Scientist: The target is the DUF6894 domain-containing protein from Aureimonas, and the binder is a nanobody.

Target sequence: MMRFFFDIRDKETLIRDPDGSEFPNLRTACQDATLAARELMAEALLRGKPLGGRAFEIRDANGTLLCTLPFNEAIPIG

Starting nanobody: QVQLQESGGGLVQPGGSLRLSCAASGTDFALSILGWYRQAPGKERELVASIFVSGRTKYAESVEGRFTISRDNVKNTLYLQMNSLKPEDTAMYYCRDKYSSSWGQGTQVTVSS

Co-folded model of the target and the binder:
Amino acid sequence: MMRFFFDIRDKETLIRDPDGSEFPNLRTACQDATLAARELMAEALLRGKPLGGRAFEIRDANGTLLCTLPFNEAIPIG
Amino acid sequence: QVQLQESGGGLVQPGGSLRLSCAASGTDFALSILGWYRQAPGKERELVASIFVSGRTKYAESVEGRFTISRDNVKNTLYLQMNSLKPEDTAMYYCRDKYSSSWGQGTQVTVSS
């Protein structure tokens, strides 16, 4: 189990994940980030709120950026 | 800004139950990933349970099976049902939006030995 931090990037602003979450590997962490982004985007859409241009920036405990997942790329279109 | 106020703490015997509440005022409650945290004296604050906007939940291993987090988006209220309480659950409990920068005053839970 490794700890991954799901920071949120909104333009120039980075909002840090204070807790992190444990996953067996990066692939599983990115799958959870994809699900979380879909959930947030679906709820925003249902409430008529702007979807925005946010992304998860997934980091390890040392602060190393491992993966960037724009919320709009979590949504299958087409 | 979401303003969060904790309540429902108290003194309880081991094996007992408590239900904590977290009343939100302001906007965006339904769009927030929310959590309950706790801090015992001399220890770091720790995440106890999270609930996503979809209602999906995650728990710290130490409380899984005993605690249940839930949310009511109509009443803008977050809950923590705590069953089978143990002395090691004694702490100040806080609710928070996961990505917020601020903490409330908390509600004290004391499980007497």
């Amino acid at each position: 189990m490794m700890r991954f931090f799901f920071d949120i990037r909104d333009k120039e602003t980075l909002i840090r994940d204070p807790d992190g979450s444990e996953f067996p590997n990066l692939r599983t962490a990115c799958q959870d980030a994809t699900l979380a982004a879909r959930e947030l985007m679906a709820e925003a859409l249902l409430r008529g709120k702007p979807l925005g241009g946010r992304a998860f920036e997934i980091r390890d405990a040392n602060g190393t950026l491992l993966c960037t997942l724009p919320f709009n790329e979590a949504i299958p279109i087409g | 800004q979401v303003q969060l106020q904790e309540s429902g703490g108290g003194l309880v015997q081991p094996g007992g139950s408590l239900r904590l509440s977290c009343a939100a005022s302001g906007t965006d409650f339904a769009l927030s990933i929310l959590g309950w945290y706790r801090q015992a004296p001399g220890k770091e604050r720790e995440l106890v349970a999270s609930i996503f906007v979809s209602g999906r939940t995650k728990y710290a291993e130490s409380v899984e099976g005993r605690f249940t987090i839930s949310r009511d988006n109509v009443k803008n209220t977050l809950y923590l049902q705590m069953n089978s309480l143990k002395p090691e659950d004694t702490a100040m409990y806080y609710c928070r939006d996961k990505y917020s920068s601020s903490w409330g005053q908390g509600t004290q839970v004391t499980v007497s030995s």

Residue numbers simply count along each chain. The structures and the verdicts on binding are all computed, with no measured affinities behind them. The first mutation is L31V, in CDR1. What does it do to Leu31's contacts?

Colleague: The L31V mutant is far inferior by the score, so the parent stays as it is. In the parent, the binder's Leu31 packs against Glu43, Ala44, Arg47 and Lys49 of the target. With Val31 the model doesn't settle on a placement, so there are no new contacts to compare. A plausible reason is size: valine is shorter and may fill this spot less well.

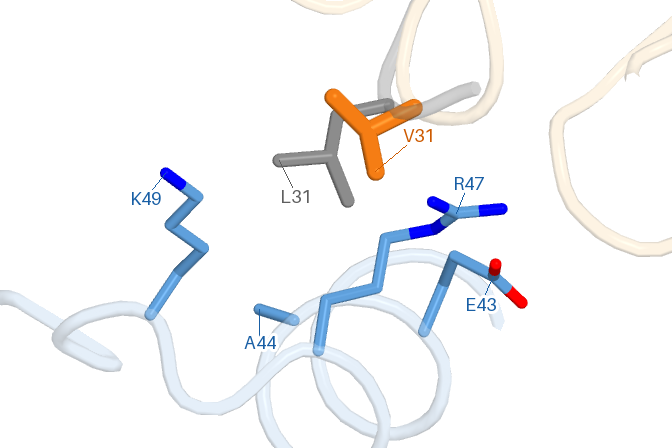
Close-up of L31V laid onto the parent's pose, with the old side chain in gray, the new one in orange and the target's Glu43, Ala44, Arg47 and Lys49 in blue. Here and below, any dashes link polar atoms that lie close in one sampled model; the text counts only contacts that most of the models share.

Scientist: Next is T57E in CDR2, between two basic residues, Arg56 and Lys58. Does a negative charge help there?

Colleague: No, the mutant comes out behind in the prediction, and the parent is kept. Neither Thr57 nor Glu57 makes a lasting contact with the target, so the contacts don't explain the drop. Perhaps the added negative charge is unwelcome because the neighboring Arg56 and Lys58 both pair with acidic target residues.

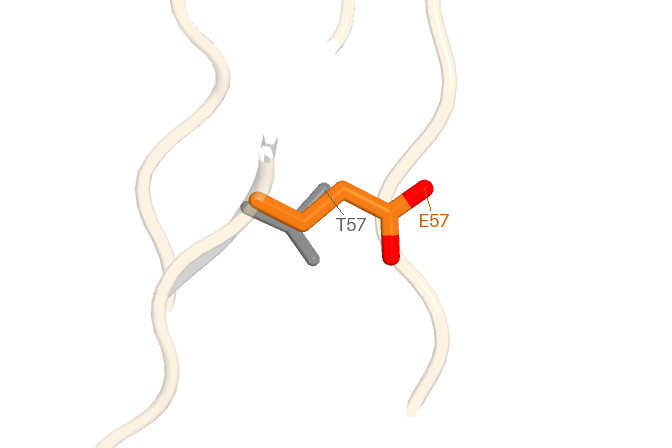
Close-up of T57E, where no target residue lies close enough to be drawn.

Scientist: What about F52L + V53Y, side by side in CDR2? That swaps an aromatic for an aliphatic at one position and does the reverse at the next.

Colleague: The modelled interface deteriorates badly, and the double mutant is dropped. In the parent, Phe52 packs on the target's Ala36, while Val53 packs on Glu39, Leu40 and Glu43. Neither replacement gets a reliable position. The pair may simply fit this helical surface less well, but the two mutations can't be separated here.

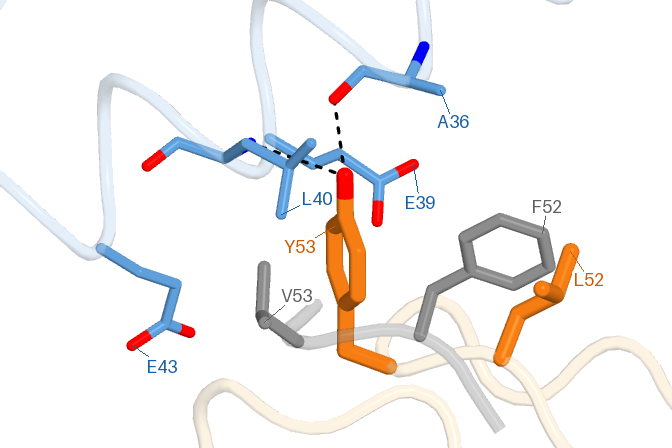
Close-up of F52L + V53Y beside the target's Ala36, Glu39, Leu40 and Glu43.

Scientist: Now A30D + S101G. Ala30 sits in CDR1 against the target's Arg47, so an aspartate might find a partner. Ser101 is in CDR3.

Colleague: Predicted affinity decreases sharply, and the parent stands. Ala30 packs on Arg47, and Ser101 has no steady contact to lose. Opposite charges should attract, yet the model gives no dependable pose in which Asp30 pairs with Arg47. The contacts don't explain the fall, and either mutation could be responsible.

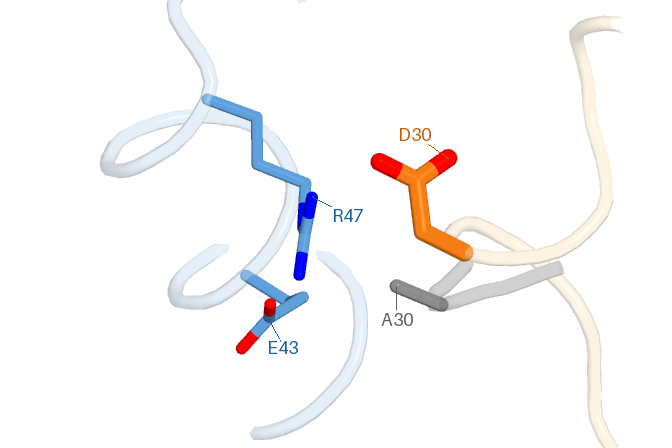
Close-up of A30D laid onto the parent's pose, near the target's Glu43 and Arg47.

Scientist: F52L returns, this time as F52L + R96K. The second mutation keeps the positive charge in CDR3.

Colleague: This mutant is much less likely to bind, by the model, and isn't carried forward. Phe52 packs on the target's Ala36, while Arg96 only grazes Pro18. Both new side chains are left without a trustworthy placement. Losing the aromatic ring at 52 is a possible cause, since F52L features in both failed pairs, but it has not been tested alone.

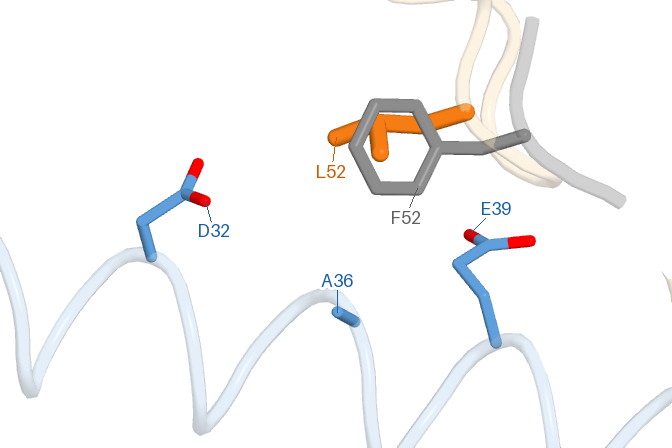
Close-up of F52L near the target's Asp32, Ala36 and Glu39.

Scientist: S54R puts a long, positively charged side chain in CDR2. Ser54 starts with a hydrogen bond to the target's Glu39. Is that worth giving up?

Colleague: By the prediction, yes: the mutant comes out ahead and becomes the new parent. Arg54 loses the hydrogen bond but still packs on Glu39, and it adds packing and a salt bridge with Glu43. The likely benefit is charge, as arginine can reach and pair with an acid that serine doesn't contact.

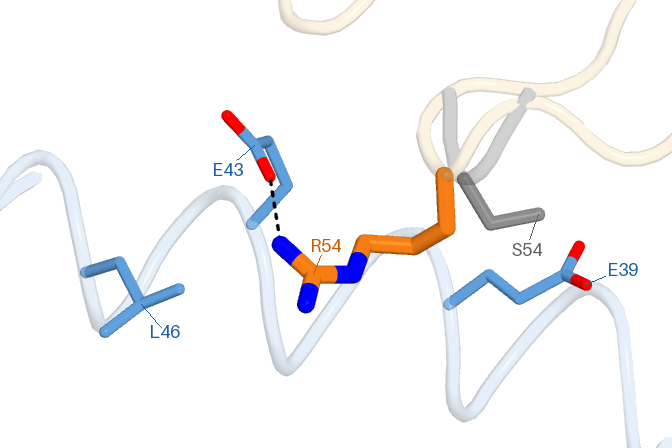
Close-up of S54R with the target's Glu39, Glu43 and Leu46.

Scientist: With Arg54 in place, A30W tries a large aromatic in CDR1. Does more surface against Arg47 pay off?

Colleague: It doesn't; the mutant is far inferior by the score, and the parent remains. Trp30 keeps the packing on the target's Arg47 and adds Glu43, but Arg54 no longer packs on Glu43. The bulky ring may be crowding its neighbor, so a new contact here comes at a cost.

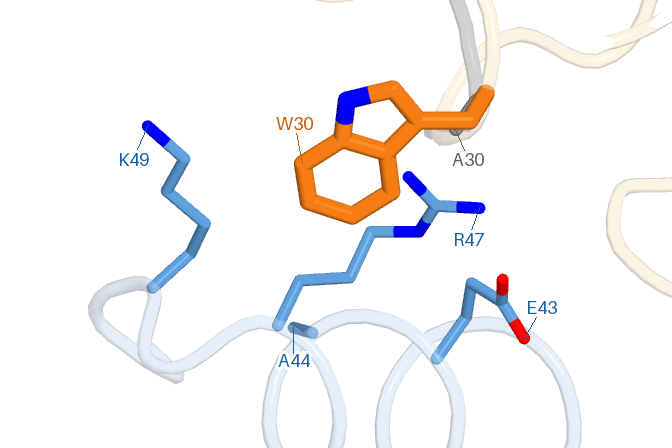
Close-up of A30W with the target's Glu43, Ala44, Arg47 and Lys49.

Scientist: F52Y + K58R makes two conservative changes in CDR2. One adds a hydroxyl to the ring, and the other trades one basic residue for another.

Colleague: The modelled interface improves, and both mutations are carried forward. Tyr52 keeps the packing on the target's Ala36 and gains a hydrogen bond to Asp32. Lys58 had a salt bridge with Asp32; Arg58 instead packs on Phe23 and its side chain hydrogen-bonds to the backbone of Glu22. Arg56 also gains packing on Glu39, while Val53 loses its own. The added polar group on Tyr52 may help, but the credit can't be divided between the two.

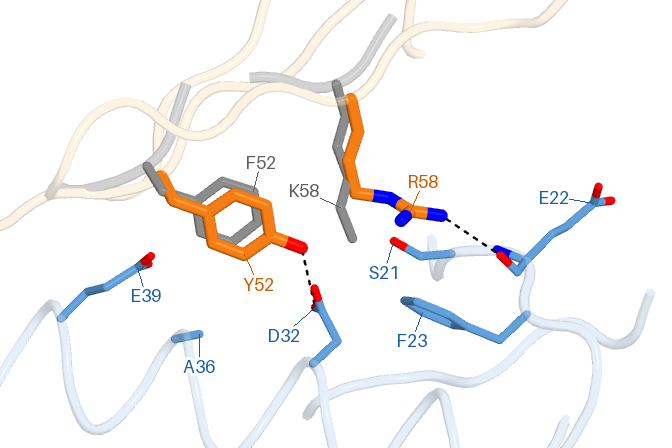
Close-up of F52Y + K58R with the target's Ser21, Glu22, Phe23, Asp32, Ala36 and Glu39.

Scientist: Arg56 sits in the middle of that CDR2 patch. Can the small, neutral serine of R56S replace it?

Colleague: Predicted affinity decreases by a large margin, so Arg56 stays. It forms salt bridges with the target's Asp32 and Glu39 and packs on Leu35 and Glu39. Ser56 keeps only a hydrogen bond to Glu39. Other losses follow, including Tyr52's hydrogen bond to Asp32 and Arg58's to the backbone of Glu22, and a few new packing contacts don't make up for them. The probable reason is that serine has no charge to offer two acids.

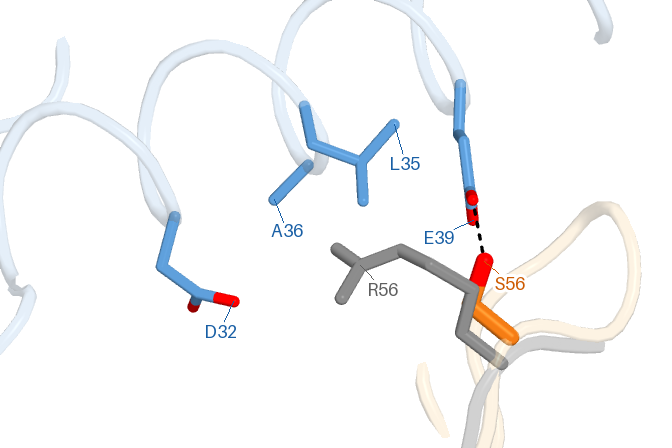
Close-up of R56S with the target's Asp32, Leu35, Ala36 and Glu39.

Scientist: Back in CDR3, R96H shortens a side chain at the edge of the interface. Does that matter?

Colleague: More than its contacts suggest: the mutant is far less likely to bind, by the model, and is set aside. In this parent, Arg96 makes only marginal contact with the target's Pro18 and Asp19, and His96 has no well-defined position. Histidine is shorter and usually less positively charged, which may suit a spot beside Asp19 less well.

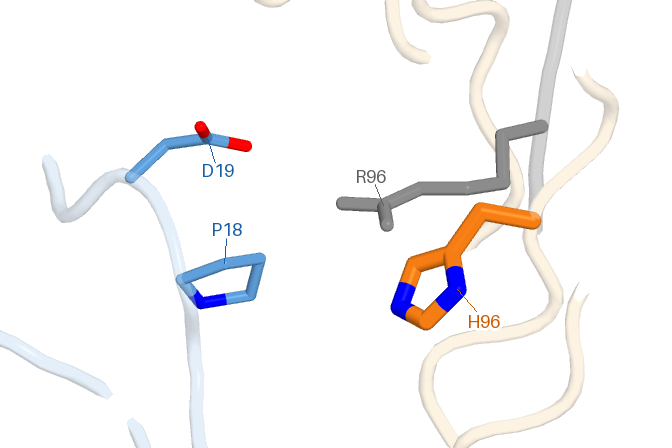
Close-up of R96H with the target's Pro18 and Asp19.

Scientist: A30S + R58K makes a small polar change in CDR1 and returns position 58 to lysine. What happens to the contacts?

Colleague: The mutant falls far behind in the prediction, and the parent is unchanged. Ser30 still packs on the target's Arg47 and adds a hydrogen bond to it. Lys58 recovers the salt bridge with Asp32 but gives up Arg58's contacts with Glu22 and Phe23. Tyr52 loses its hydrogen bond to Asp32, and Asp28 its salt bridge with Lys49. Lysine may be competing with Tyr52 for Asp32, though the pair doesn't show which mutation does the damage.

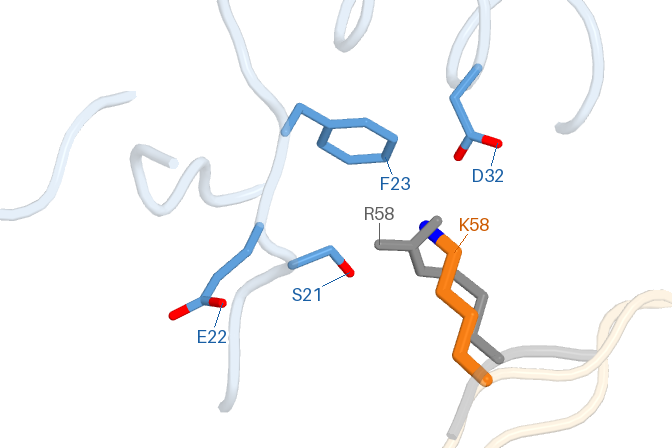
Close-up of R58K with the target's Ser21, Glu22, Phe23 and Asp32.

Scientist: If serine is too small at 56, would an aromatic do? R56Y is the test.

Colleague: That is also far inferior by the score, and Arg56 is retained. Tyr56 gets no reliable pose to set against Arg56's salt bridges with the target's Asp32 and Glu39. Serine and tyrosine differ greatly in size but both lack a positive charge, so charge is the likelier requirement.

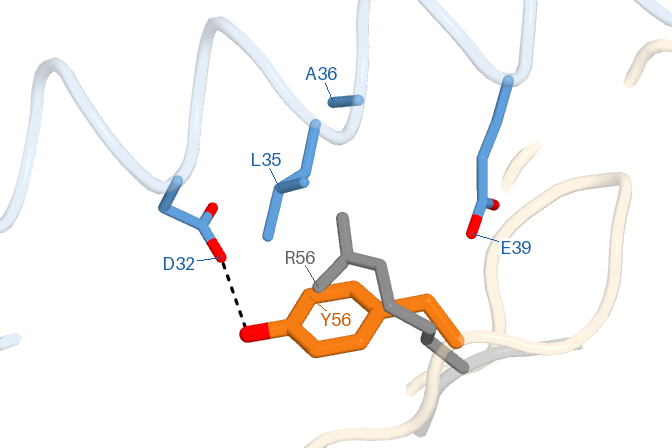
Close-up of R56Y with the target's Asp32, Leu35, Ala36 and Glu39.

Scientist: Y99N removes an aromatic ring from CDR3 and leaves a small polar group. How much does the ring contribute?

Colleague: Probably a great deal, as the modelled interface deteriorates severely and the parent is kept. Tyr99 packs on the target's Ile8, Ile15, Arg16 and Asp17, and its side chain hydrogen-bonds to the backbone of Phe6. Asn99 has no settled placement. Asparagine is too small and polar to cover the two isoleucines as a ring does, which may explain the result.

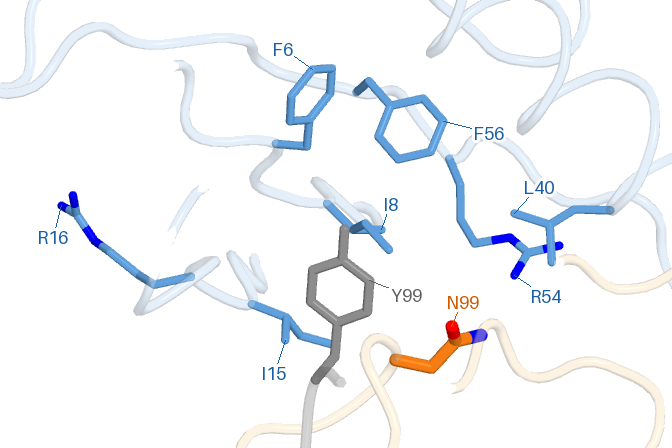
Close-up of Y99N with the target's Phe6, Ile8, Ile15, Arg16, Leu40, Arg54 and Phe56.

Scientist: S101T adds one methyl group in CDR3, at a residue without a steady contact. Does anything change?

Colleague: Yes, the mutant is superior by the score and becomes the parent. Thr101 itself still has no lasting contact with the target. Elsewhere, Val53 packs on Glu39 again and Lys98 gains a hydrogen bond to Ser21, while Asp28 loses its salt bridge with Lys49, Leu31 its packing on Lys49 and Tyr37 its hydrogen bond to Asp19. With gains and losses so mixed, the contacts don't clearly explain the improvement.

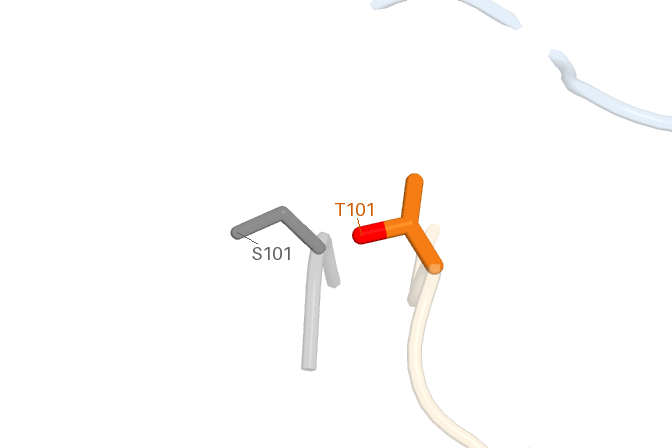
Close-up of S101T, where no target residue lies close enough to be drawn.

Scientist: On this new parent, A30L offers a mid-sized greasy side chain in CDR1. Is it a better match than alanine?

Colleague: It comes out behind in the prediction, so Ala30 stays. Leu30 packs on the target's Arg47 just as Ala30 does, so the listed contacts don't account for the drop. Since tryptophan also does poorly here, extra bulk may be the problem.

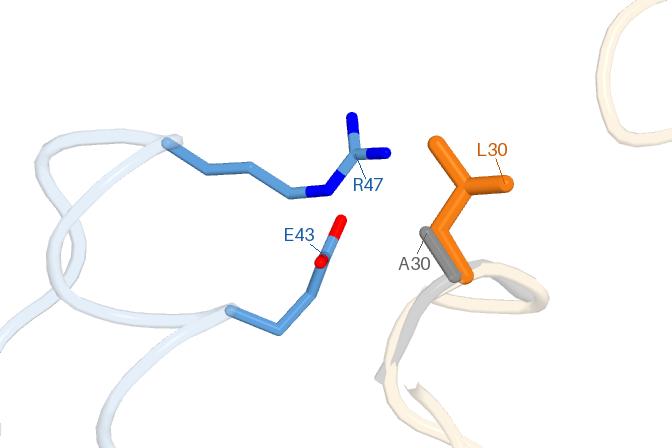
Close-up of A30L with the target's Glu43 and Arg47.

Scientist: Y52F + R54L removes a hydroxyl and a charge from CDR2 together. Can packing alone hold this part?

Colleague: Apparently not: predicted affinity decreases greatly, and neither mutation is kept. Phe52 still packs on the target's Ala36 but loses the hydrogen bond to Asp32. Leu54 still packs on Glu39 and Glu43 but loses the salt bridge with Glu43. Arg58 switches from Glu22's backbone to a salt bridge with Asp32, and in CDR3 Arg96 loses its salt bridge with Asp19. Lost polar and charged pairing is the likely reason, with the two shares unknown.

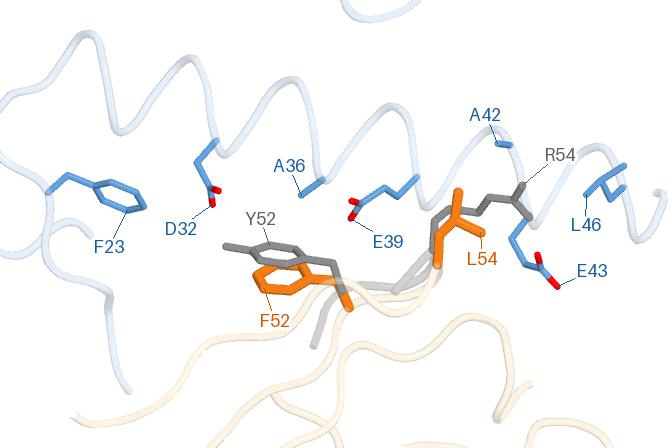
Close-up of Y52F + R54L with the target's Phe23, Asp32, Ala36, Glu39, Ala42, Glu43 and Leu46.

Scientist: V53I adds a single carbon to a side chain lying on the target's helix. Does it pack better?

Colleague: The mutant is inferior by the score, and Val53 remains. Ile53 touches the same target residues, Glu39, Leu40 and Glu43. Tyr37 gains a hydrogen bond to Asp19, but Arg54 stops packing on Glu43 and Lys98 loses its hydrogen bond to Ser21. The extra bulk may disturb the neighboring Arg54.

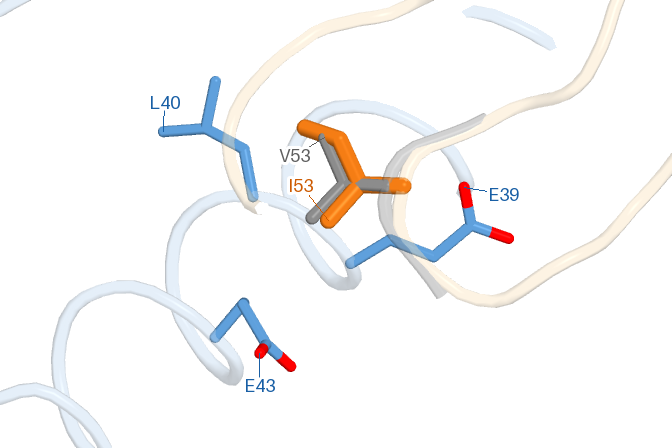
Close-up of V53I with the target's Glu39, Leu40 and Glu43.

Scientist: R58M keeps a long side chain in CDR2 but drops the charge. Is length enough?

Colleague: Not by the model, which makes the mutant less likely to bind, so Arg58 is kept. Met58 still packs on the target's Phe23 but can't replace the side-chain hydrogen bond to the backbone of Glu22. That lost polar contact probably matters.

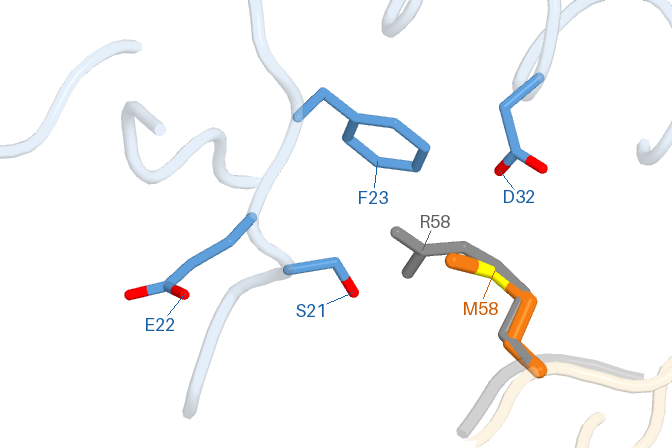
Close-up of R58M with the target's Ser21, Glu22, Phe23 and Asp32.

Scientist: Which design does that leave on top?

Colleague: The current parent, carrying F52Y + S54R + K58R + S101T. It is far superior to the starting nanobody by the score, and its predicted interface is a confident one.

Best design: QVQLQESGGGLVQPGGSLRLSCAASGTDFALSILGWYRQAPGKERELVASIYVRGRTRYAESVEGRFTISRDNVKNTLYLQMNSLKPEDTAMYYCRDKYSTSWGQGTQVTVSS

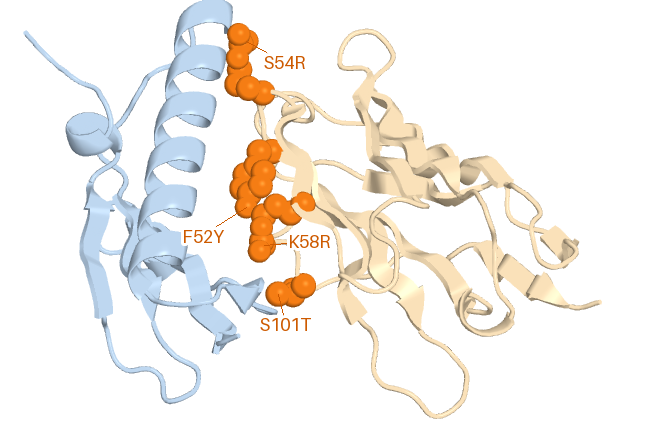
The whole complex, with the target in pale blue, the nanobody in pale orange and the side chains that differ from the start as orange spheres.

Scientist: So what does this target want from a binder?

Colleague: The predictions favor a basic CDR2 facing the target's acidic helices. Position 56 needs arginine, for Asp32 and Glu39; serine and tyrosine both fail badly. Arginine also beats serine at 54, where it pairs with Glu43. At 58, arginine is favored over methionine, while lysine's setback came alongside A30S.

Between those charges, an aromatic residue looks best at 52, ideally tyrosine, though leucine and the return to phenylalanine were tried only in pairs. Valine suits 53 better than isoleucine does. In CDR1, keep leucine at 31 and alanine at 30, and avoid bulk at 30.

In CDR3, Tyr99 supplies the ring that covers Ile8 and Ile15, and asparagine is a poor substitute. Arg96 is favored over histidine near Asp19. Lys98 pairs with Asp17, but no mutation tests it. Threonine helps at 101 for reasons the contacts leave open, and glutamate is best avoided at 57.